Researcher: The target is a response regulator transcription factor from Variovorax, possibly just one domain of it.

Target sequence: MNSEEAKLASLRQKEWHVIRAVVEASIAPNKTLASRLFVTEHTFRNHLTSIYQKLGVTKRLELYIYAIWYQLDVVPE

Starting nanobody, numbered sequentially along the chain: QVQLQESGGGLVQAGGSLRLSCAVSGITVSEANTYWYRQAPGKQRELVAIIPSLGFLLYADSAKGRFTISRDNTKNTVYLQMDNLKPEDTAVYYCNARRDGRQYWGQGTQVTVSS

The predicted pose of the binder on its target:
């Protein structure tokens, strides 16, 4: 298992939902994305912090780029 | 119905250039993440370049410095400019667009680089 596979295996289901929301609406405010996921903005920010630590990124734009590169927004055919 | 159609492939001598086009209908390219892939005979499909909706340009190592991805929003088209082509670039080139958790593929365009 390579380093990227290990990082991705550590992600919880709600964290995957957050990643996909970030990719789908990259410029939307955290409050908007939190609302779409039916969580508070505080809870959404906590999910982001956890994702940042697990993937080794530091901010939402970096998460977006990471997710695009590793294609975390869709399942391969 | 979403459709992607690649064009611009062909036979070219090493050192030459080609510009591939991916004409998109059914979705707006500025709202999608668009990828170029290639697949050579007997090899797995590999990523070449990405232009996400935000417009950053991302390249695989094999493409850096030789290939340029771009987007024309008025024509709803994504391009791959390929310069200094090498025989190793011989492949079928595919565009792929991803939006709203769905992805769409074109049928591919053949690029053949002779030595």

Modeller: Every structure and effect described here is a computational prediction rather than a measurement.

Researcher: True or false: compared with the starting design, Arg102Trp in CDR3 changes binding very little.

Modeller: True, as predicted. Neither arginine nor tryptophan makes steady contact with the target, which probably explains why trading a charge for a large ring matters so little. Arg102 stays.

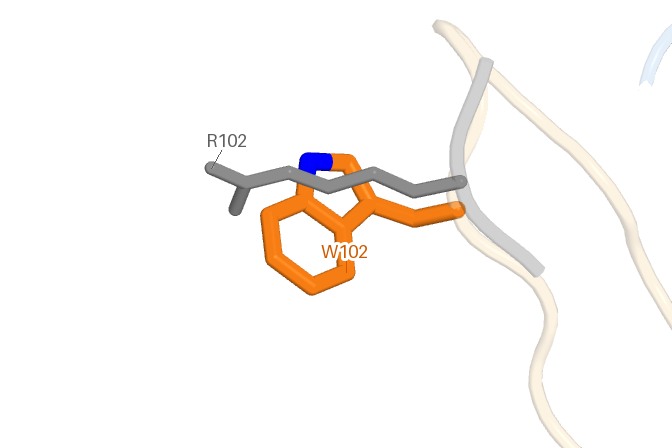
Arg102Trp, with no target residue close enough to draw; close-ups show old side chains in gray, new ones in orange and target residues in blue. In every panel, a dashed line is a polar contact in that particular model; the description keeps to bonds found in a majority of the models.

Researcher: How should Asp100Thr, also in CDR3, rank against the starting design?

Modeller: About level in predicted binding. Aspartate only grazes the target's Glu24, and so does threonine. Removing a negative charge near another might seem useful, but the contact is apparently too marginal to matter. Asp100 is kept.

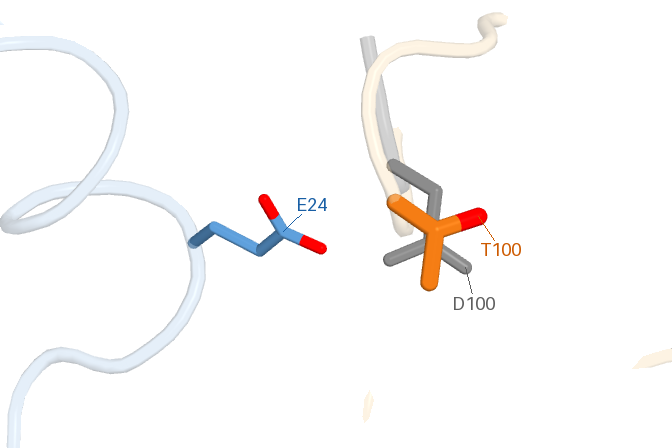
Asp100Thr beside the target's Glu24.

Researcher: Is Leu54Val in CDR2 likely to hurt the interaction?

Modeller: Yes, predicted binding falls sharply. Leucine rests against the target's Ser26 and Tyr64, while the valine variant has no reliable docked structure. Valine is also hydrophobic, but branches right beside the backbone, which may fit this loop poorly. Leucine stays.

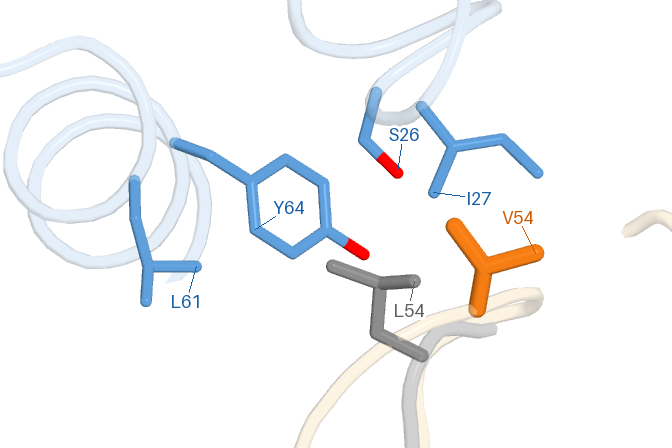
Leu54Val with the target's Ser26, Ile27, Leu61 and Tyr64.

Researcher: Rank Asn33Ser + Phe56Tyr against the starting design. Which binds more strongly?

Modeller: The variant is predicted to be stronger, and becomes the best design so far. In CDR1, Asn33 lay against the target's Ile68, whereas the smaller serine just brushes Ile68 and Tyr64. In CDR2, Tyr56 keeps phenylalanine's contact with the target's Leu61 and adds Ile65. The backbone of binder Ser53 also gains a hydrogen bond to target Tyr64. CDR2 may sit more snugly on this hydrophobic helical surface, though neither substitution can be credited alone.

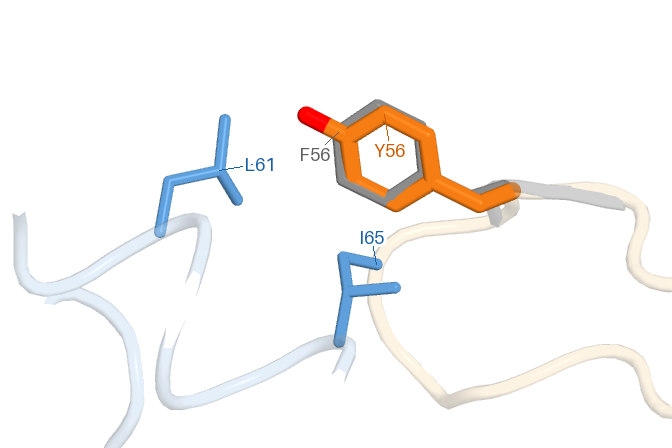
Phe56Tyr with the target's Leu61 and Ile65.

Researcher: Does Arg98Asn in CDR3 cost us anything in binding?

Modeller: No, predicted binding improves, and this is now the best design so far. Arginine hydrogen-bonded to the target's Gln71 and lay against Gln71 and Val74. Asparagine instead hydrogen-bonds to the target's Asp73. Elsewhere, binder Asn96 gains a hydrogen bond to Gln71, binder Gly101 pairs backbone to backbone with Val75, and binder Tyr35 settles against Ile68.

The shorter side chain may let CDR3 approach this target loop more closely. That seems to outweigh losing binder Ser53's hydrogen bonds to Tyr64 and binder Tyr56's contact with Ile65.

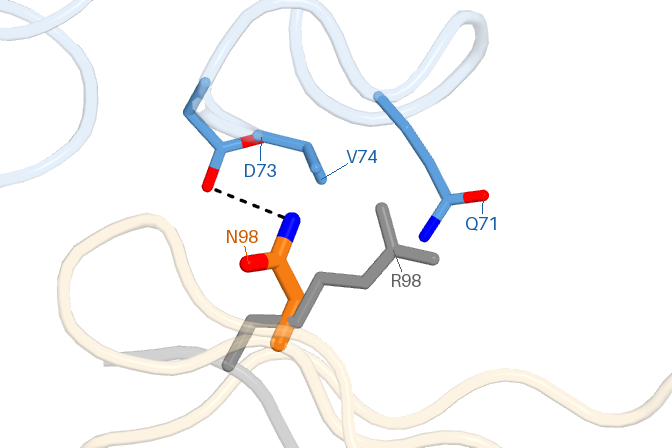
Arg98Asn with the target's Gln71, Asp73 and Val74.

Researcher: Does the nanobody bind better with Tyr35Leu in CDR1?

Modeller: No, it is predicted to bind far worse, with no dependable pose. Tyrosine hydrogen-bonds to the backbone of the target's Ile68 and presses against Ile68 and Gln71. Leucine has neither the hydroxyl nor the ring's reach, so it probably cannot do both jobs. Tyr35 remains.

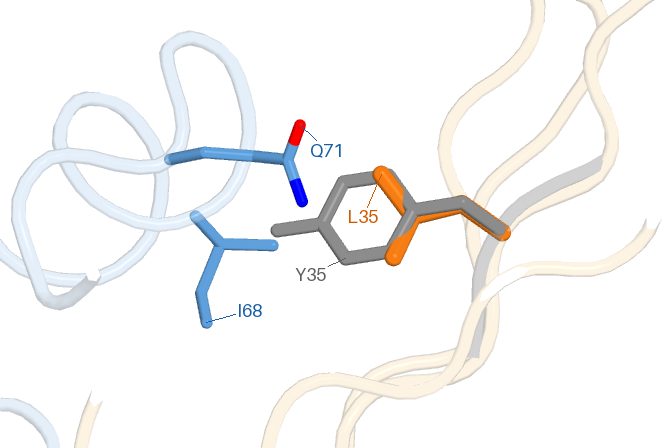
Tyr35Leu, overlaid on the earlier design's pose, with the target's Ile68 and Gln71.

Researcher: True or false: against the best design so far, Ser53Gly + Gly101Ala changes binding very little.

Modeller: False; predicted binding deteriorates, and the pair is dropped. In CDR2, serine and glycine alike only skim the target's Tyr64. In CDR3, alanine keeps the backbone hydrogen bond with the target's Val75 and adds packing against it. Binder Asn98 gains contact with target Val74, but binder Gln103 loses its hydrogen bond to target Gln71. These mixed changes do not clearly explain the decline, and either substitution could be responsible.

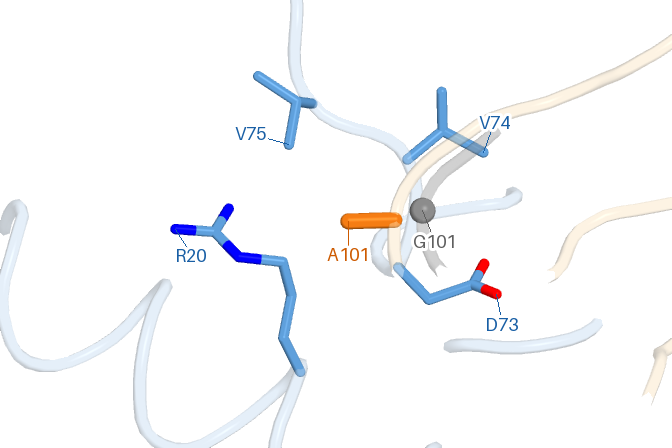
Gly101Ala with the target's Arg20, Asp73, Val74 and Val75.

Researcher: Where does Asn98Trp + Gly101Met rank against the best design so far?

Modeller: Far below it in predicted binding, so neither is kept. Asn98 hydrogen-bonded to the target's Asp73, and Gly101 to the backbone of its Val75. The variant cannot be placed on the target with confidence. Two bulky side chains may crowd the close approach of CDR3, though their separate effects are unknown.

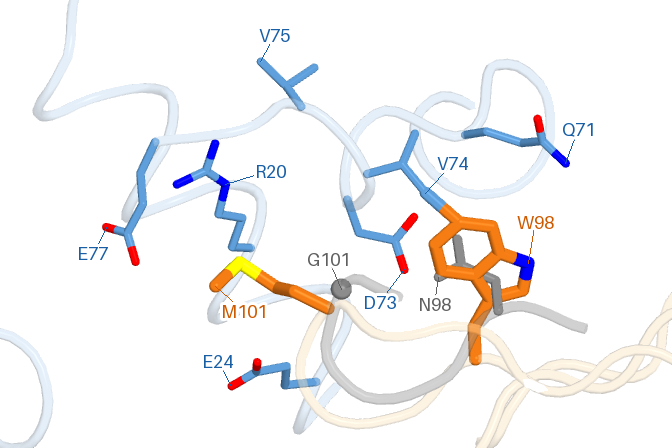
Asn98Trp + Gly101Met with nearby target residues including Gln71, Asp73, Val74 and Val75.

Researcher: Is Tyr35Asn + Pro52Glu likely to weaken the interaction?

Modeller: Yes, the predicted loss is large, and no convincing complex emerges. Asparagine can hydrogen-bond, but is probably too short to replace Tyr35 at the target's Ile68 and Gln71. Glutamate puts a charge where CDR2's Pro52 lay against the target's largely nonpolar Tyr64 and Ile68. Either could be damaging, and both are discarded.

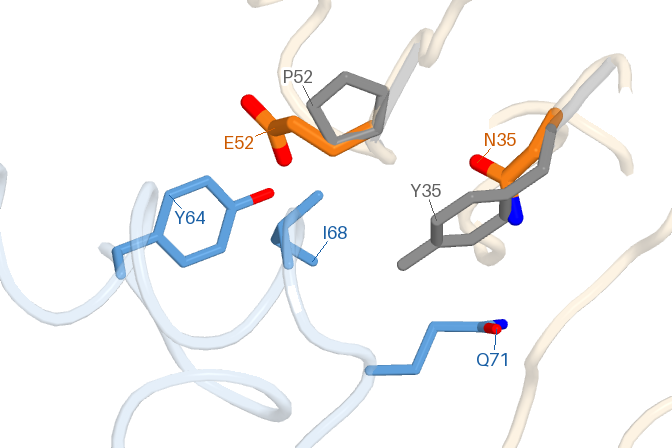
Tyr35Asn + Pro52Glu, overlaid on the earlier design's pose, with the target's Tyr64, Ile68 and Gln71.

Researcher: Which binds more strongly, Tyr56His + Gly101Leu or the best design so far?

Modeller: The best design so far, by a wide predicted margin, so it stands. Tyr56 packed against the target's Leu61, which histidine hardly reaches. Leu101 contacts the target's Arg20, but glycine's backbone bond with Val75 is gone. Binder Leu54 also loses target Ser26, and binder Gln103 its bond to target Gln71. Every variant with a side chain at 101 has fared worse, suggesting limited room, but each carried another substitution too.

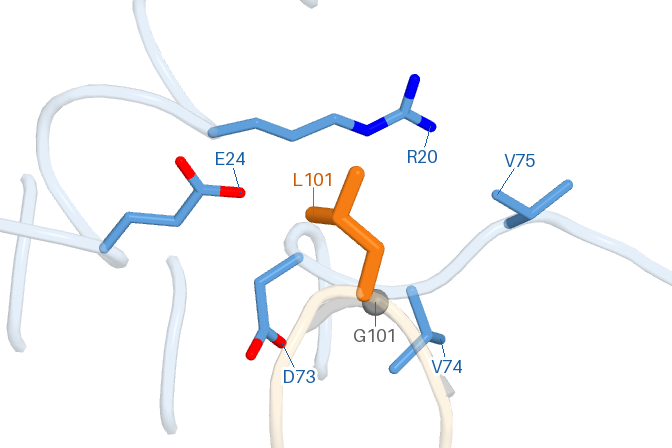
Gly101Leu with the target's Arg20, Glu24, Asp73, Val74 and Val75.

Researcher: Does Asn96Gly, at the base of CDR3, cost us any binding?

Modeller: Yes, a great deal is predicted to be lost, and the pose becomes uncertain. Asparagine hydrogen-bonded to the target's Gln71. Glycine has no side chain to do that, and its flexibility may also loosen CDR3. Asn96 is retained.

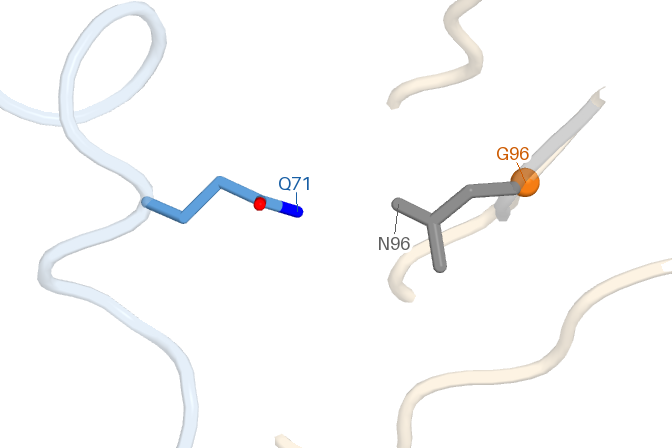
Asn96Gly, overlaid on the earlier design's pose, with the target's Gln71.

Researcher: Is binding better with Ser33Gly + Tyr56Leu?

Modeller: No, it is predicted to be about the same, so the pair is not adopted. Ser33's faint contact with the target's Ile68 disappears, as does Tyr56's packing on Leu61. Binder Ile50, Pro52 and Leu54 lose contact with target Ile68, Tyr64 and Ser26 respectively, while binder Leu58 picks up Ile68. The contacts do not explain why so many losses are tolerated, but a ring at 56 appears not to be essential.

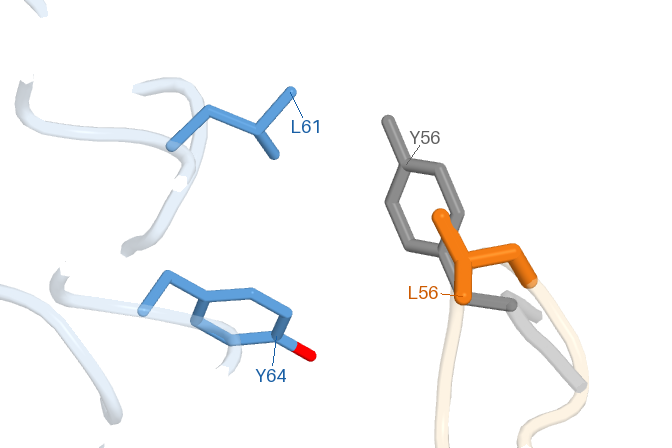
Tyr56Leu with the target's Leu61 and Tyr64.

Researcher: True or false: Pro52Ala changes binding very little relative to the best design so far.

Modeller: False; predicted binding improves, making this the best design so far. Alanine packs against the target's Tyr64 and Ile68, just as proline did. The gains are in neighbouring binder residues: Ser53 hydrogen-bonds to Tyr64, and Tyr56 now lies against Tyr64 and Ile65. Removing proline's ring plausibly lets CDR2 settle onto the helix while keeping a small nonpolar group at the contact.

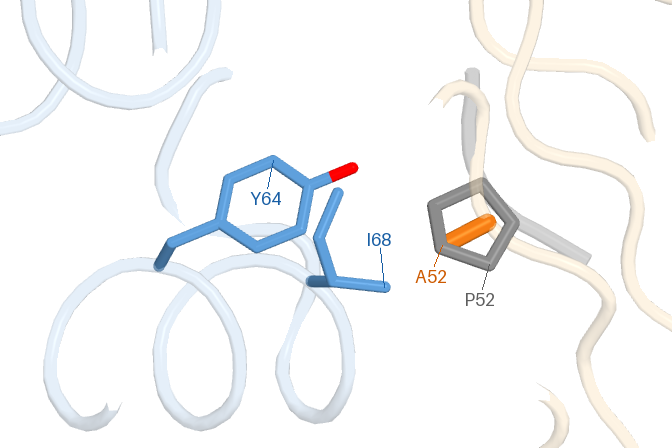
Pro52Ala with the target's Tyr64 and Ile68.

Researcher: How should Ser33His + Leu54Gly rank against that design?

Modeller: Level with it in predicted binding, so it is not carried forward. Histidine packs against the target's Tyr64 and Ile68, which serine only brushed. Glycine gives up leucine's packing on target Ser26 and Tyr64 and its backbone hydrogen bond to Tyr64, leaving a faint contact. Binder Ala52 loses Tyr64 and Ile68, and binder Leu58 replaces Ile50 against Ile68. Histidine may compensate for the losses, or glycine may simply be tolerated at 54; this trial cannot say which.

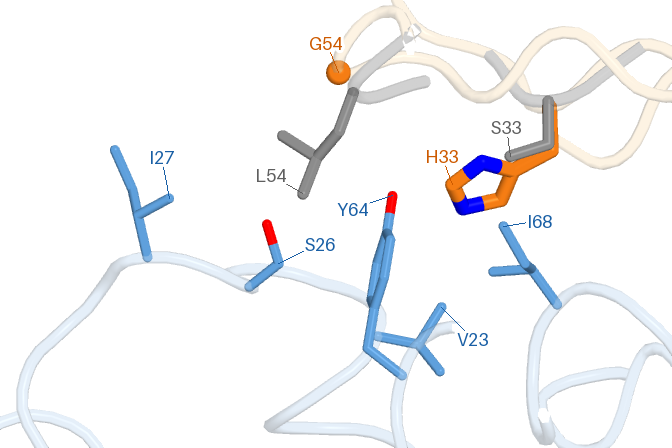
Ser33His + Leu54Gly with nearby target residues including Ser26, Tyr64 and Ile68.

Researcher: Is Leu54Asp likely to hurt binding?

Modeller: Yes, severely, according to the prediction, which finds no trustworthy pose. Aspartate brings a charge to where leucine lay against the target's Ser26 and Tyr64, and shielding that charge from water is probably costly. Since the glycine variant held up, an unsuitable side chain here may be worse than none. Leu54 stays.

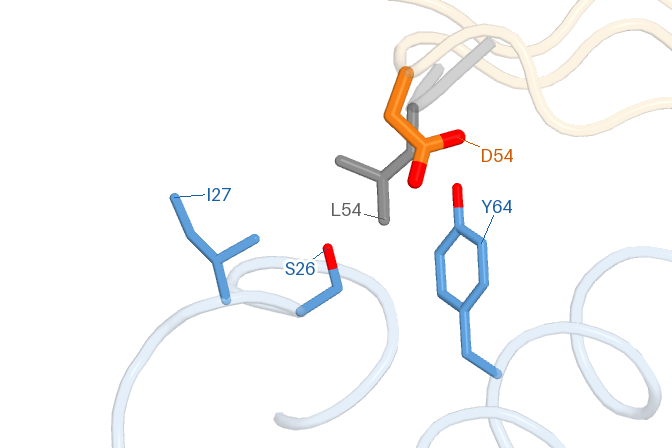
Leu54Asp, overlaid on the earlier design's pose, with the target's Ser26, Ile27 and Tyr64.

Researcher: Rank Glu31Asp in CDR1 against the best design so far. Which is stronger?

Modeller: Neither; their predicted binding looks equivalent. The charge is unchanged, and neither side chain has a lasting contact with the target. Glu31 is kept.

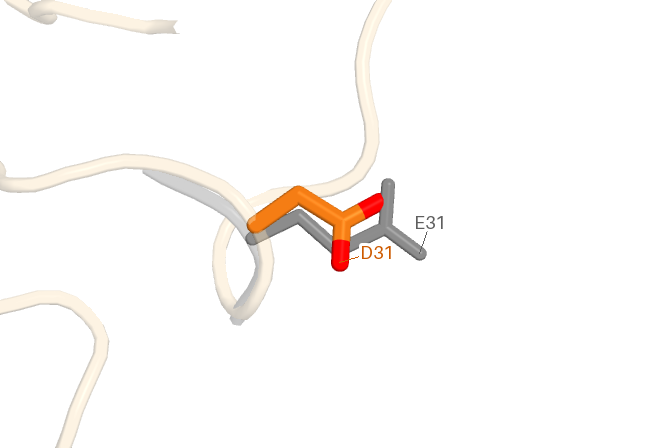
Glu31Asp, with no target residue near enough to draw.

Researcher: Which design is best overall?

Modeller: The one carrying Asn33Ser + Pro52Ala + Phe56Tyr + Arg98Asn. It is predicted to bind far better than the start, with a confidently modelled interface.

Final sequence: QVQLQESGGGLVQAGGSLRLSCAVSGITVSEASTYWYRQAPGKQRELVAIIASLGYLLYADSAKGRFTISRDNTKNTVYLQMDNLKPEDTAVYYCNANRDGRQYWGQGTQVTVSS

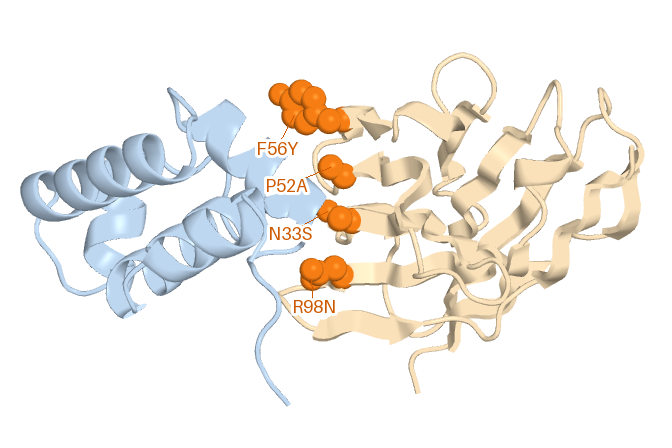
The final complex, with the target in pale blue, the binder in pale orange and side chains that differ from the start as orange spheres.

Researcher: What does this target want from a binder?

Modeller: The predictions favor nonpolar cover for the target's helical patch of Leu61, Tyr64, Ile65, Ile68 and Trp69. Binder Leu47, Ile50, Ala52, Leu54, Tyr56 and Leu58 provide it, with hydrogen bonds to Tyr64 from Ser53 and the Leu54 backbone. Small, nonpolar alanine does better than proline at 52. Binder position 35 favors tyrosine, which both packs against Ile68 and bonds to its backbone.

The adjoining target loop favors polar partners. Binder Tyr37, Asn96, Asn98 and Gln103 all hydrogen-bond to Gln71 in the final model. Asn98, preferred over arginine, also bonds to Asp73, and binder Gly101 pairs with the backbone of Val75.

The predictions argue against replacing binder Tyr35, removing the Asn96 side chain, or putting valine or aspartate at 54. With less certainty, because the substitutions came in pairs, they disfavor charge at 52, bulk at 98 and anything larger than glycine at 101. The changes tried at binder positions 31, 100 and 102, which make little or no contact, offer no predicted gain.